Biochemist: The target is NusB, a bacterial transcription antitermination protein, and the binder is an 85-residue minibinder.

Target: MATTQKPSAKARRSAARLAAVQALYQLEQSGTPLDKVIAEFVHHRFGEEVEGEAMVEPDAPLFGDIVRGTRVRSEEVDALVTGALDSQFSLARLDLLLRCVMQAGAWELLANLHVPAPIVISEYVNVTRAFFGGKEPAMVNAVLDRIARERRPDEPRAG

Starting binder: MKEKLKELIQKAIQDVVELAEKGDKKELEKVLKEDFKEIKKEAEKEGNPPILEKVERTEKLLFYFLFNSEDGYQVIINAFSDLLK

This is the structural model for those sequences.
């Protein structure tokens, strides 16, 4: 039987980041309007059981902020990711899901200043590990670290 | 990618198109799971780890969308189409 224990706030925020990447992927693949995709996730997808178990319910405000912010500020977000990519890569040629991870992470580093950069980076590296087994997590770490150095120069760093 | 793997992916796309008209999500899920089983088997047979990894990633992503998206069928079709590129 599924546990009745409530998920931690951290678990709910991690789930929101995973869901946000999925929503960004859907937005790129379908042409569905931004607000409709957000509403579908929040009102129809959050709180669903999978195989008889309750899933961790994502933090809906964080989810919405990431998805809307990433799309509304897409020009600025894309410029940050492009500038942080090694010269052999381009944003348009990345795997679509990997691009969505980098875009969401870049937006959060840009806008979600109350979360320390190492935490944001670790979270999106973990999202990447859910889907990629190769060098992609290290690539996400490097790209987001470069963005954090550019946009958060006064924040103390762990290394 | 070899011709048999392409044919299996194209069959999966056709299955989505046909089953979307019926609206039975449980049948679609069952058929797609079988389709992915055959696609993964053929990708392993080709001996190309990047292709198999991409197929496995596509499967994981698609099942997050199949049951919860109004545009789920189009997202699934487009994800399979991306495998053919």
């Amino acid at each position: 039987m599924a546990t009745t224990q409530k998920p931690s706030a951290k678990a709910r925020r991690s789930a929101a980041r995973l869901a946000a990447v999925q929503a960004l992927y859907q937005l790129e693949q379908s042409g569905t309007p931004l607000d409709k995709v957000i509403a579908e996730f929040v009102h129809h997808r959050f709180g669903e059981e999978v195989e008889g178990e309750a899933m961790v319910e994502p933090d809906a405000p964080l989810f919405g902020d990431i998805v809307r912010g990433t799309r509304v500020r897409s020009e600025e977000v894309d410029a940050l990711v492009t500038g942080a990519l090694d010269s052999q890569f381009s944003l348009a040629r990345l795997d679509l899901l990997l691009r969505c991870v980098m875009q969401a992470g870049a937006w959060e580093l840009l806008a979600n200043l109350h979360v320390p950069a190492p935490i944001v980076i670790s979270e999106y590296v973990n999202v990447t590990r859910a889907f990629f087994g190769g060098k992609e997590p290290a690539m996400v770490n490097a790209v987001l670290d470069r963005i954090a150095r550019e946009r958060r120069p006064d924040e103390p760093r762990a290394g | 990618m070899k011709e048999k793997l392409k044919e299996l992916i194209q069959k999966a796309i056709q299955d989505v198109v046909e089953l979307a008209e019926k609206g039975d999500k449980k049948e679609l899920e069952k058929v797609l799971k079988e389709d992915f089983k055959e696609i993964k088997k053929e990708a392993e047979k080709e001996g190309n780890p990047p292709i198999l990894e991409k197929v496995e990633r596509t499967e994981k992503l698609l099942f997050y969308f199949l049951f919860n998206s109004e545009d789920g069928y189009q997202v699934i079709i487009n994800a399979f189409s991306d495998l053919l590129k």

Where is the site?

Structural biologist: It spans the target's helical residues Q22, Y25, Q26, Q29, E40, F41, R45, L97 and F131, plus nearby loops, and faces the binder's third and fourth helices. All structures and outcomes here are predicted, not measured.

Biochemist: Binder L62 has no steady contact, Y64 touches target Q22, F131 and R45, and S69 hydrogen-bonds to target Q26 and E40. Should L62A+Y64F+S69A bind worse than the start?

Structural biologist: No, it should bind better, and it becomes the reference. F64 lies against target Q22 and F41, A69 gives up the hydrogen bonds, and A62 stays clear. Aromatic packing may help, but the mutations share the credit.

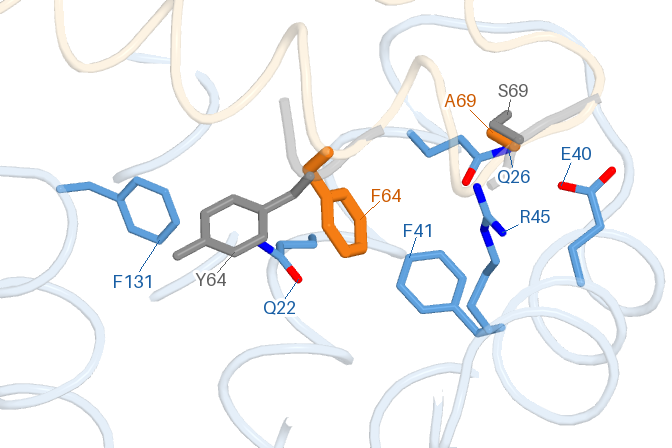
Y64F and S69A, with old side chains gray, new ones orange, and target residues including Q22, E40 and F41 blue. The close-ups each come from a single predicted structure, whose polar contacts are dashed; the text goes by what most predictions agree on, which may be fewer bonds.

Biochemist: Binder R57 salt-bridges to target D95 and lies across L97, F131 and F132. A69 grazes target Q26 and E40, and A79 grazes Y25 and Q29. How would R57Y+A69R+A79P fare?

Structural biologist: Likely far worse, with no reliable placement. Tyrosine cannot replace the salt bridge, and proline may distort helix 4.

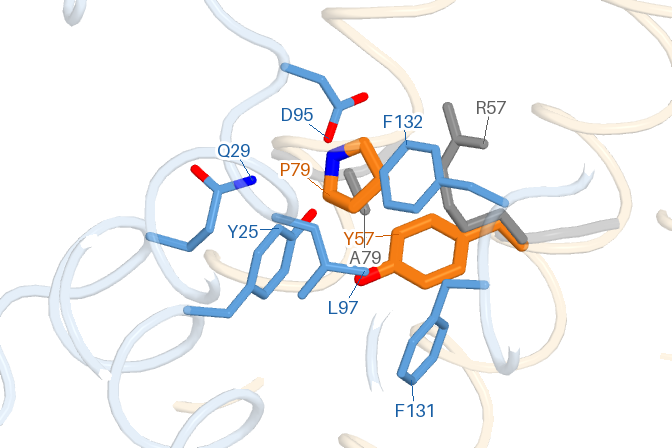
R57Y and A79P, overlaid on the earlier pose, near target Y25 and D95.

Biochemist: Binder F64 touches target Q22 and F41, while F67 has no steady partner. What does F64W+F67N do to the complex?

Structural biologist: It is predicted to weaken it. W64 adds a hydrogen bond to target Q22 and touches R45, and N67 bonds through backbone to target H44. Binder E70 loses its salt bridge to target K36, but the cause of the decline is unclear.

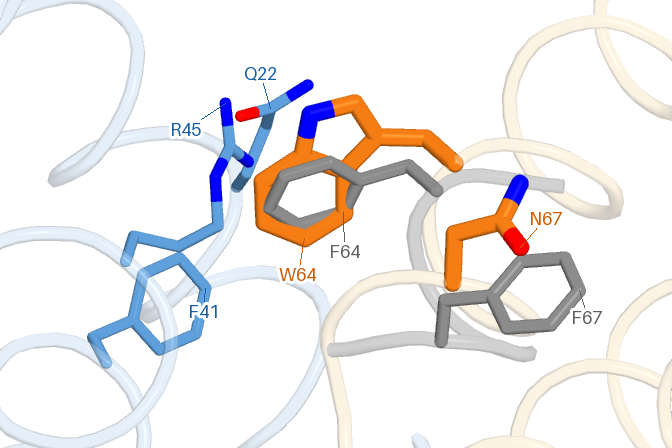
F64W and F67N near target Q22, F41 and R45.

Biochemist: Besides F64's packing, binder N68 rests on target R45, and D71 hydrogen-bonds to target Q26, S30 and T32. Does F64N+N68W+D71L enhance binding?

Structural biologist: No, predicted binding falls sharply, and the pose is uncertain. Losing both a ring and a polar anchor may be responsible.

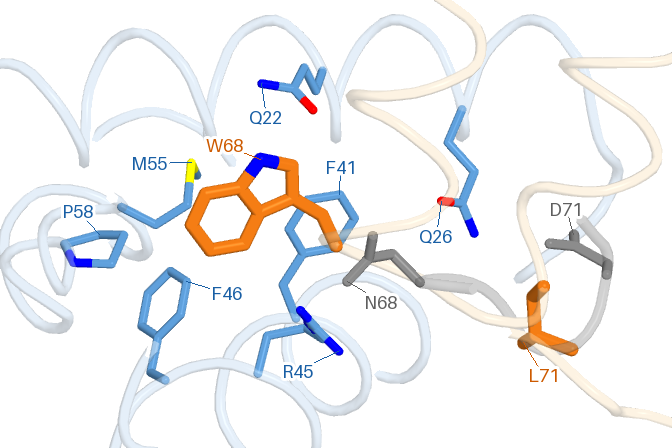
N68W and D71L with target Q22, Q26, F41 and R45.

Biochemist: Binder A79 only brushes target Y25 and Q29. Is binding impaired by A79S?

Structural biologist: Not at all; predicted binding improves, making this the reference. S79 hydrogen-bonds to target Y25, so the hydroxyl probably supplies a polar partner with little added bulk.

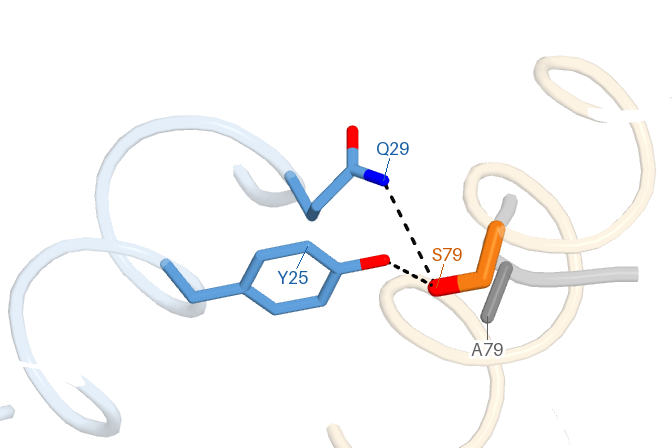
A79S beside target Y25 and Q29.

Biochemist: Binder N68 meets target R45, and A69 skims Q26 and E40. Should N68W+A69Y bind worse?

Structural biologist: Yes, far worse in the prediction. W68 reaches target Q26, E40, F41 and R45, and Y69 touches E40 and H44. Binder E70 loses its backbone hydrogen bond to target E40, so the bulky rings may displace the loop.

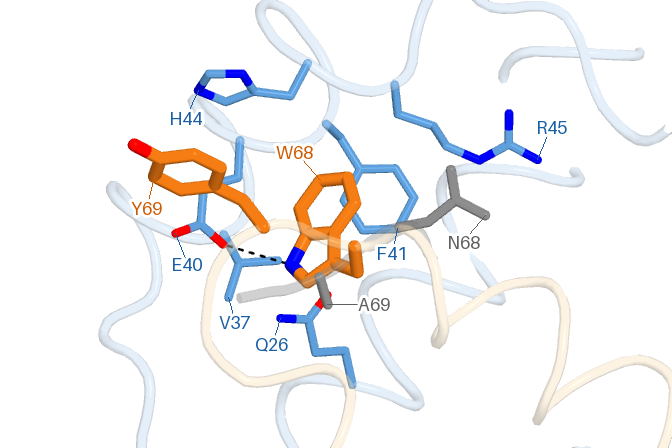
N68W and A69Y near target Q26, E40, H44 and R45.

Biochemist: Binder F65 covers target Q22, Y25 and Q26, and D71 hydrogen-bonds to target T32. How would F65M+D71Y fare?

Structural biologist: Likely far worse, with no dependable pose. Flexible methionine may replace the flat ring poorly, or tyrosine may crowd the loop.

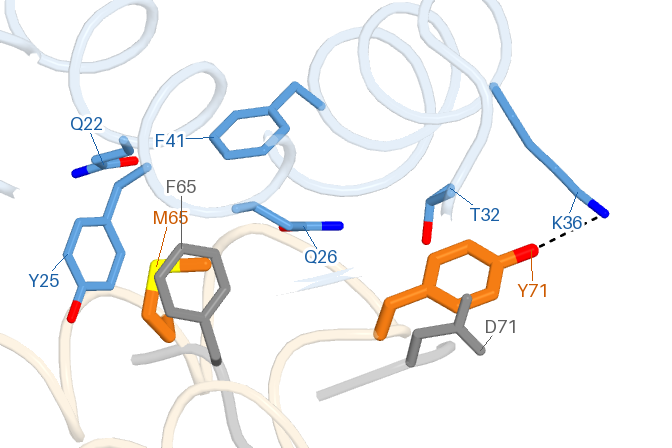
F65M and D71Y near target Y25, Q26 and T32.

Biochemist: Binder Q74 hardly reaches target Q29, and F80 makes no steady contact. What does Q74E+F80L do?

Structural biologist: It should strengthen the complex, and both mutations carry forward. E74 settles against target S30, while L80 stays off the interface. That contact alone hardly explains the gain.

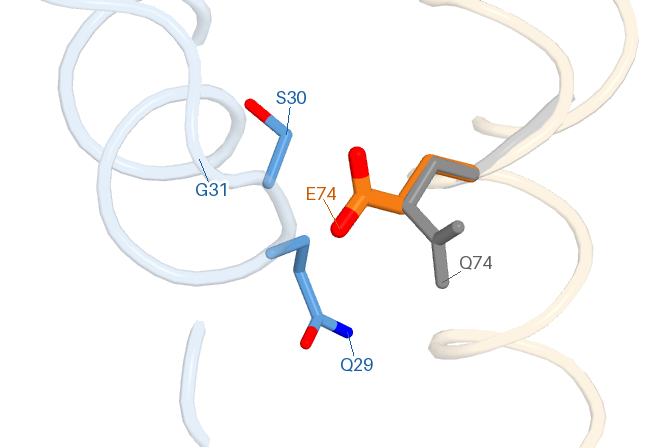
Q74E beside target Q29, S30 and G31.

Biochemist: Binder F64 meets target Q22 and F41, and V75 meets Y25, Q26 and Q29. Does F64W+V75I enhance binding?

Structural biologist: No, it is expected to reduce binding. W64 touches target F41 and R45 but leaves Q22, and I75 leaves Y25. The larger side chains may fit less snugly.

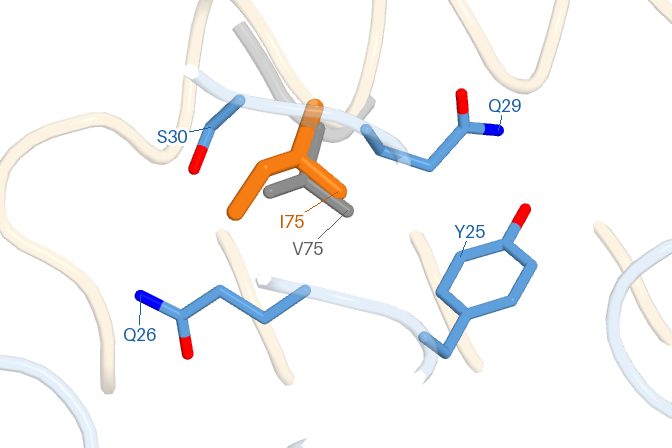
V75I near target Y25, Q26 and Q29.

Biochemist: Binder R57 pairs with target D95, E74 touches S30, and V75 sits against Y25, Q26 and Q29. Is binding impaired by R57W+E74P+V75A?

Structural biologist: Yes, severely in the prediction, which finds no convincing pose. The missing charge, a proline in helix 4 and reduced packing could each contribute.

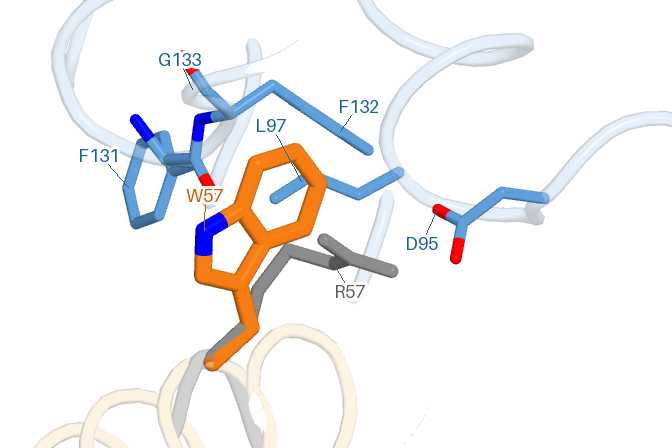
R57W, overlaid on the earlier pose, near target D95, L97 and F131.

Biochemist: Binder F64 and F65 together cover target Q22, Y25, Q26 and F41. Should F64V+F65D bind worse?

Structural biologist: Yes, it should bind far worse. V64 has no lasting contact, and D65 keeps target Q22 and salt-bridges to R45. That charge pair apparently cannot repay the lost aromatic packing.

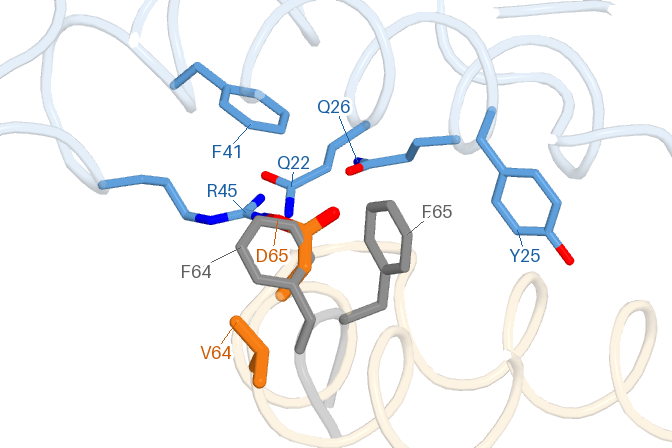
F64V and F65D near target Q22, Y25, F41 and R45.

Biochemist: Binder F67 lacks a steady partner, and D71 hydrogen-bonds to target T32. How would F67K+D71S fare?

Structural biologist: Likely better, and it becomes the reference. S71 hydrogen-bonds to target Q26 and E40, K67 grazes V50, and binder F65 gains target F41, though binder E70 loses its bridge to K36. Removing a negative charge near target E40 may help, but neither mutation is isolated.

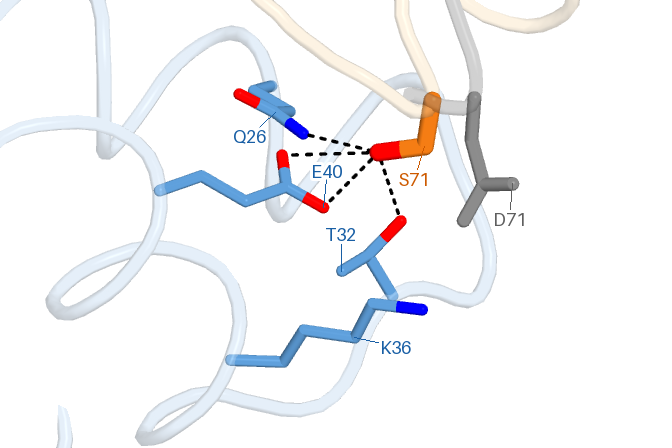
D71S near target Q26, T32 and E40.

Biochemist: Binder N78 touches target Q29 and hydrogen-bonds to its backbone. What does N78R do?

Structural biologist: Nothing notable is predicted, so N78 stays. R78 keeps the packing without the hydrogen bond, suggesting that bond is dispensable.

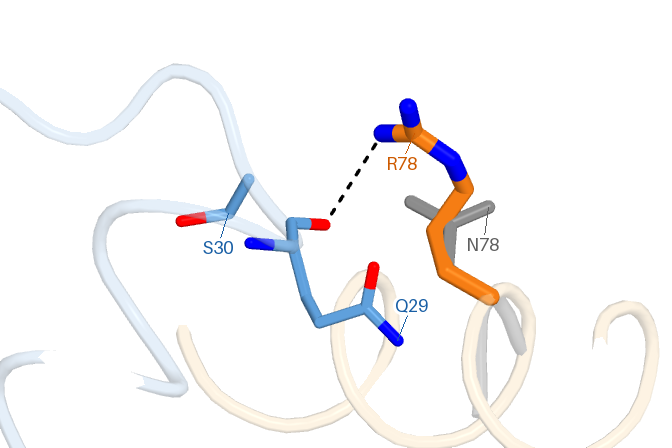
N78R beside target Q29 and S30.

Biochemist: Binder K60 touches target F131 and hydrogen-bonds to the A130 backbone, while F64 now meets target Q22, F41 and R45. Does K60I+F64Q enhance binding?

Structural biologist: No, predicted binding is about the same, and the reference stands. I60 retains only the packing on target F131. Q64 keeps target Q22 and hydrogen-bonds to R45, perhaps compensating for the ring.

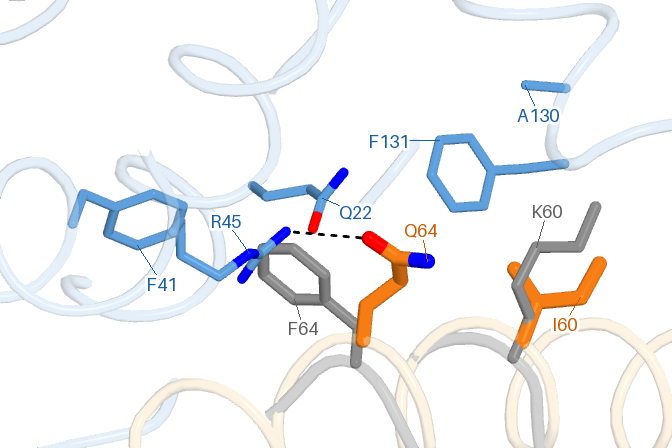
K60I and F64Q near target Q22, R45, A130 and F131.

Biochemist: Binder F64 has those same partners, and F65 lies against target Q22, Y25, Q26 and F41. Is binding impaired by F64Y+F65P?

Structural biologist: Yes, the predicted loss is large. Y64 preserves its contacts, but P65 only skims target Q26, and binder V75 leaves target Y25. Proline is the likelier cause, since it removes the ring and strains helices.

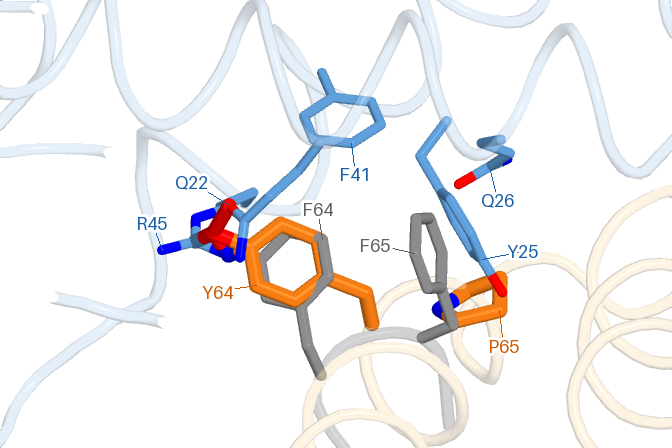
F64Y and F65P near target Q22, Y25, Q26 and F41.

Biochemist: Alongside F65's packing, binder N68 touches target R45 and E74 touches S30. Should F65Y+N68F+E74Q bind worse?

Structural biologist: Yes, worse in the prediction. Y65 hydrogen-bonds to the target Q22 backbone but loses F41. F68 spreads over target Q26, E40, F41 and R45, while Q74 only brushes Q29. Binder K67 also nears target R45, so repulsion may contribute.

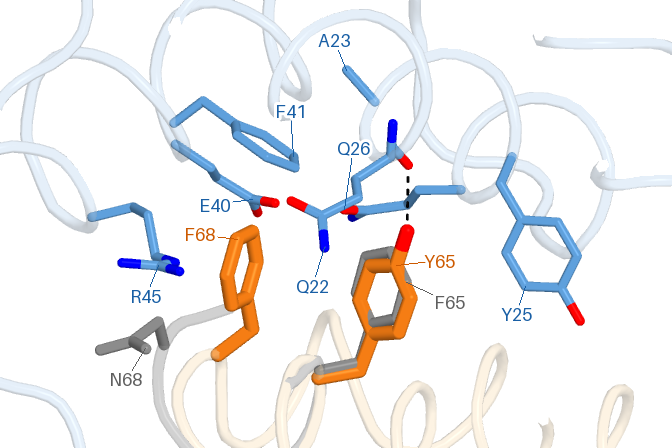
F65Y and N68F near target Q22, Q26, F41 and R45.

Biochemist: Binder A69 just grazes target E40, and F65 still spans Q22, Y25, Q26 and F41. How would F65Y+A69S fare?

Structural biologist: Likely worse. S69 hydrogen-bonds to target Q26 and E40. Y65 bonds to the target Q22 backbone and touches R45, but again loses F41, which may outweigh the additions.

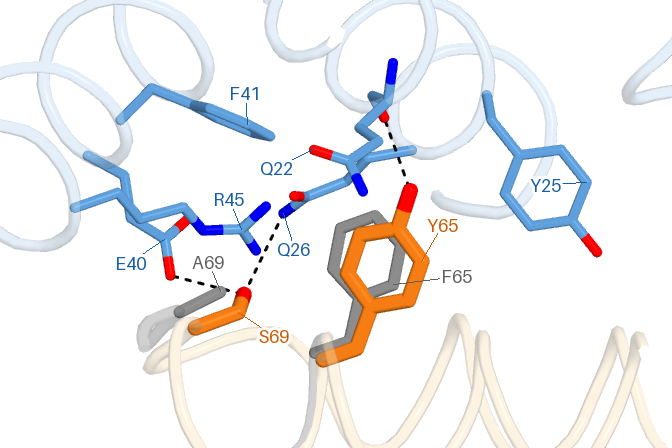
F65Y and A69S near target Q22, Q26, E40 and F41.

Biochemist: What does F65Y alone do, starting from that same packing?

Structural biologist: It is predicted to weaken the complex. Y65 keeps target Y25 and Q26 and bonds to the Q22 backbone, but leaves F41. Accommodating the hydroxyl probably shifts the ring, which could also explain the other F65Y candidates.

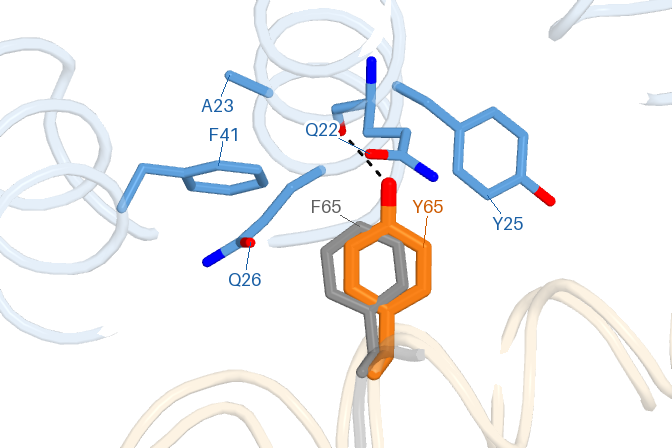
F65Y near target Q22, Y25, Q26 and F41.

Biochemist: Which design is best overall?

Structural biologist: The one carrying L62A+Y64F+F67K+S69A+D71S+Q74E+A79S+F80L. It has a confident modelled interface and is predicted to bind far better than the start.

Final binder: MKEKLKELIQKAIQDVVELAEKGDKKELEKVLKEDFKEIKKEAEKEGNPPILEKVERTEKLAFFFLKNAESGYEVIINSLSDLLK

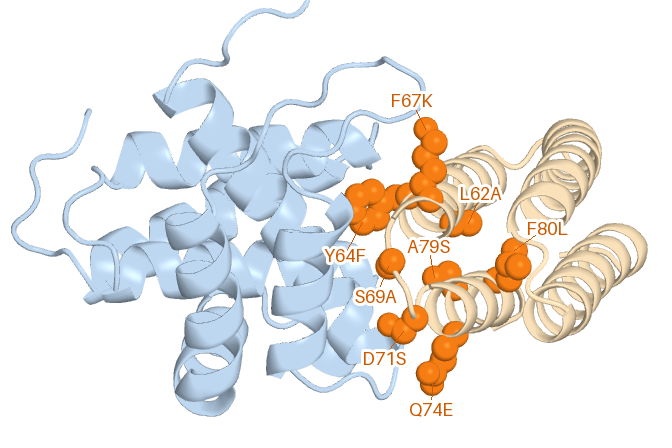
The final complex, with the target pale blue, the binder pale orange, and changed side chains as orange spheres.

Biochemist: What does this target want from a binder?

Structural biologist: The predictions favor phenylalanine at binder position 65, against target Q22, Y25, Q26 and F41, with L61 and V75 packing nearby. Position 64 suits phenylalanine, though glutamine is tolerated alongside K60I. Small serines at 71 and 79 supply hydrogen bonds to target Q26, E40 and Y25. Binder R57 pairs with target D95 and looks worth keeping, although it is only ever changed with other residues.

The predictions disfavor even an added hydroxyl at 65. Candidates with prolines in the contacting helices, tryptophan at 64, or bulky residues at 68, 69 or 71 also fare worse, though always in combinations. Extra contacts appear to help only when the existing fit survives.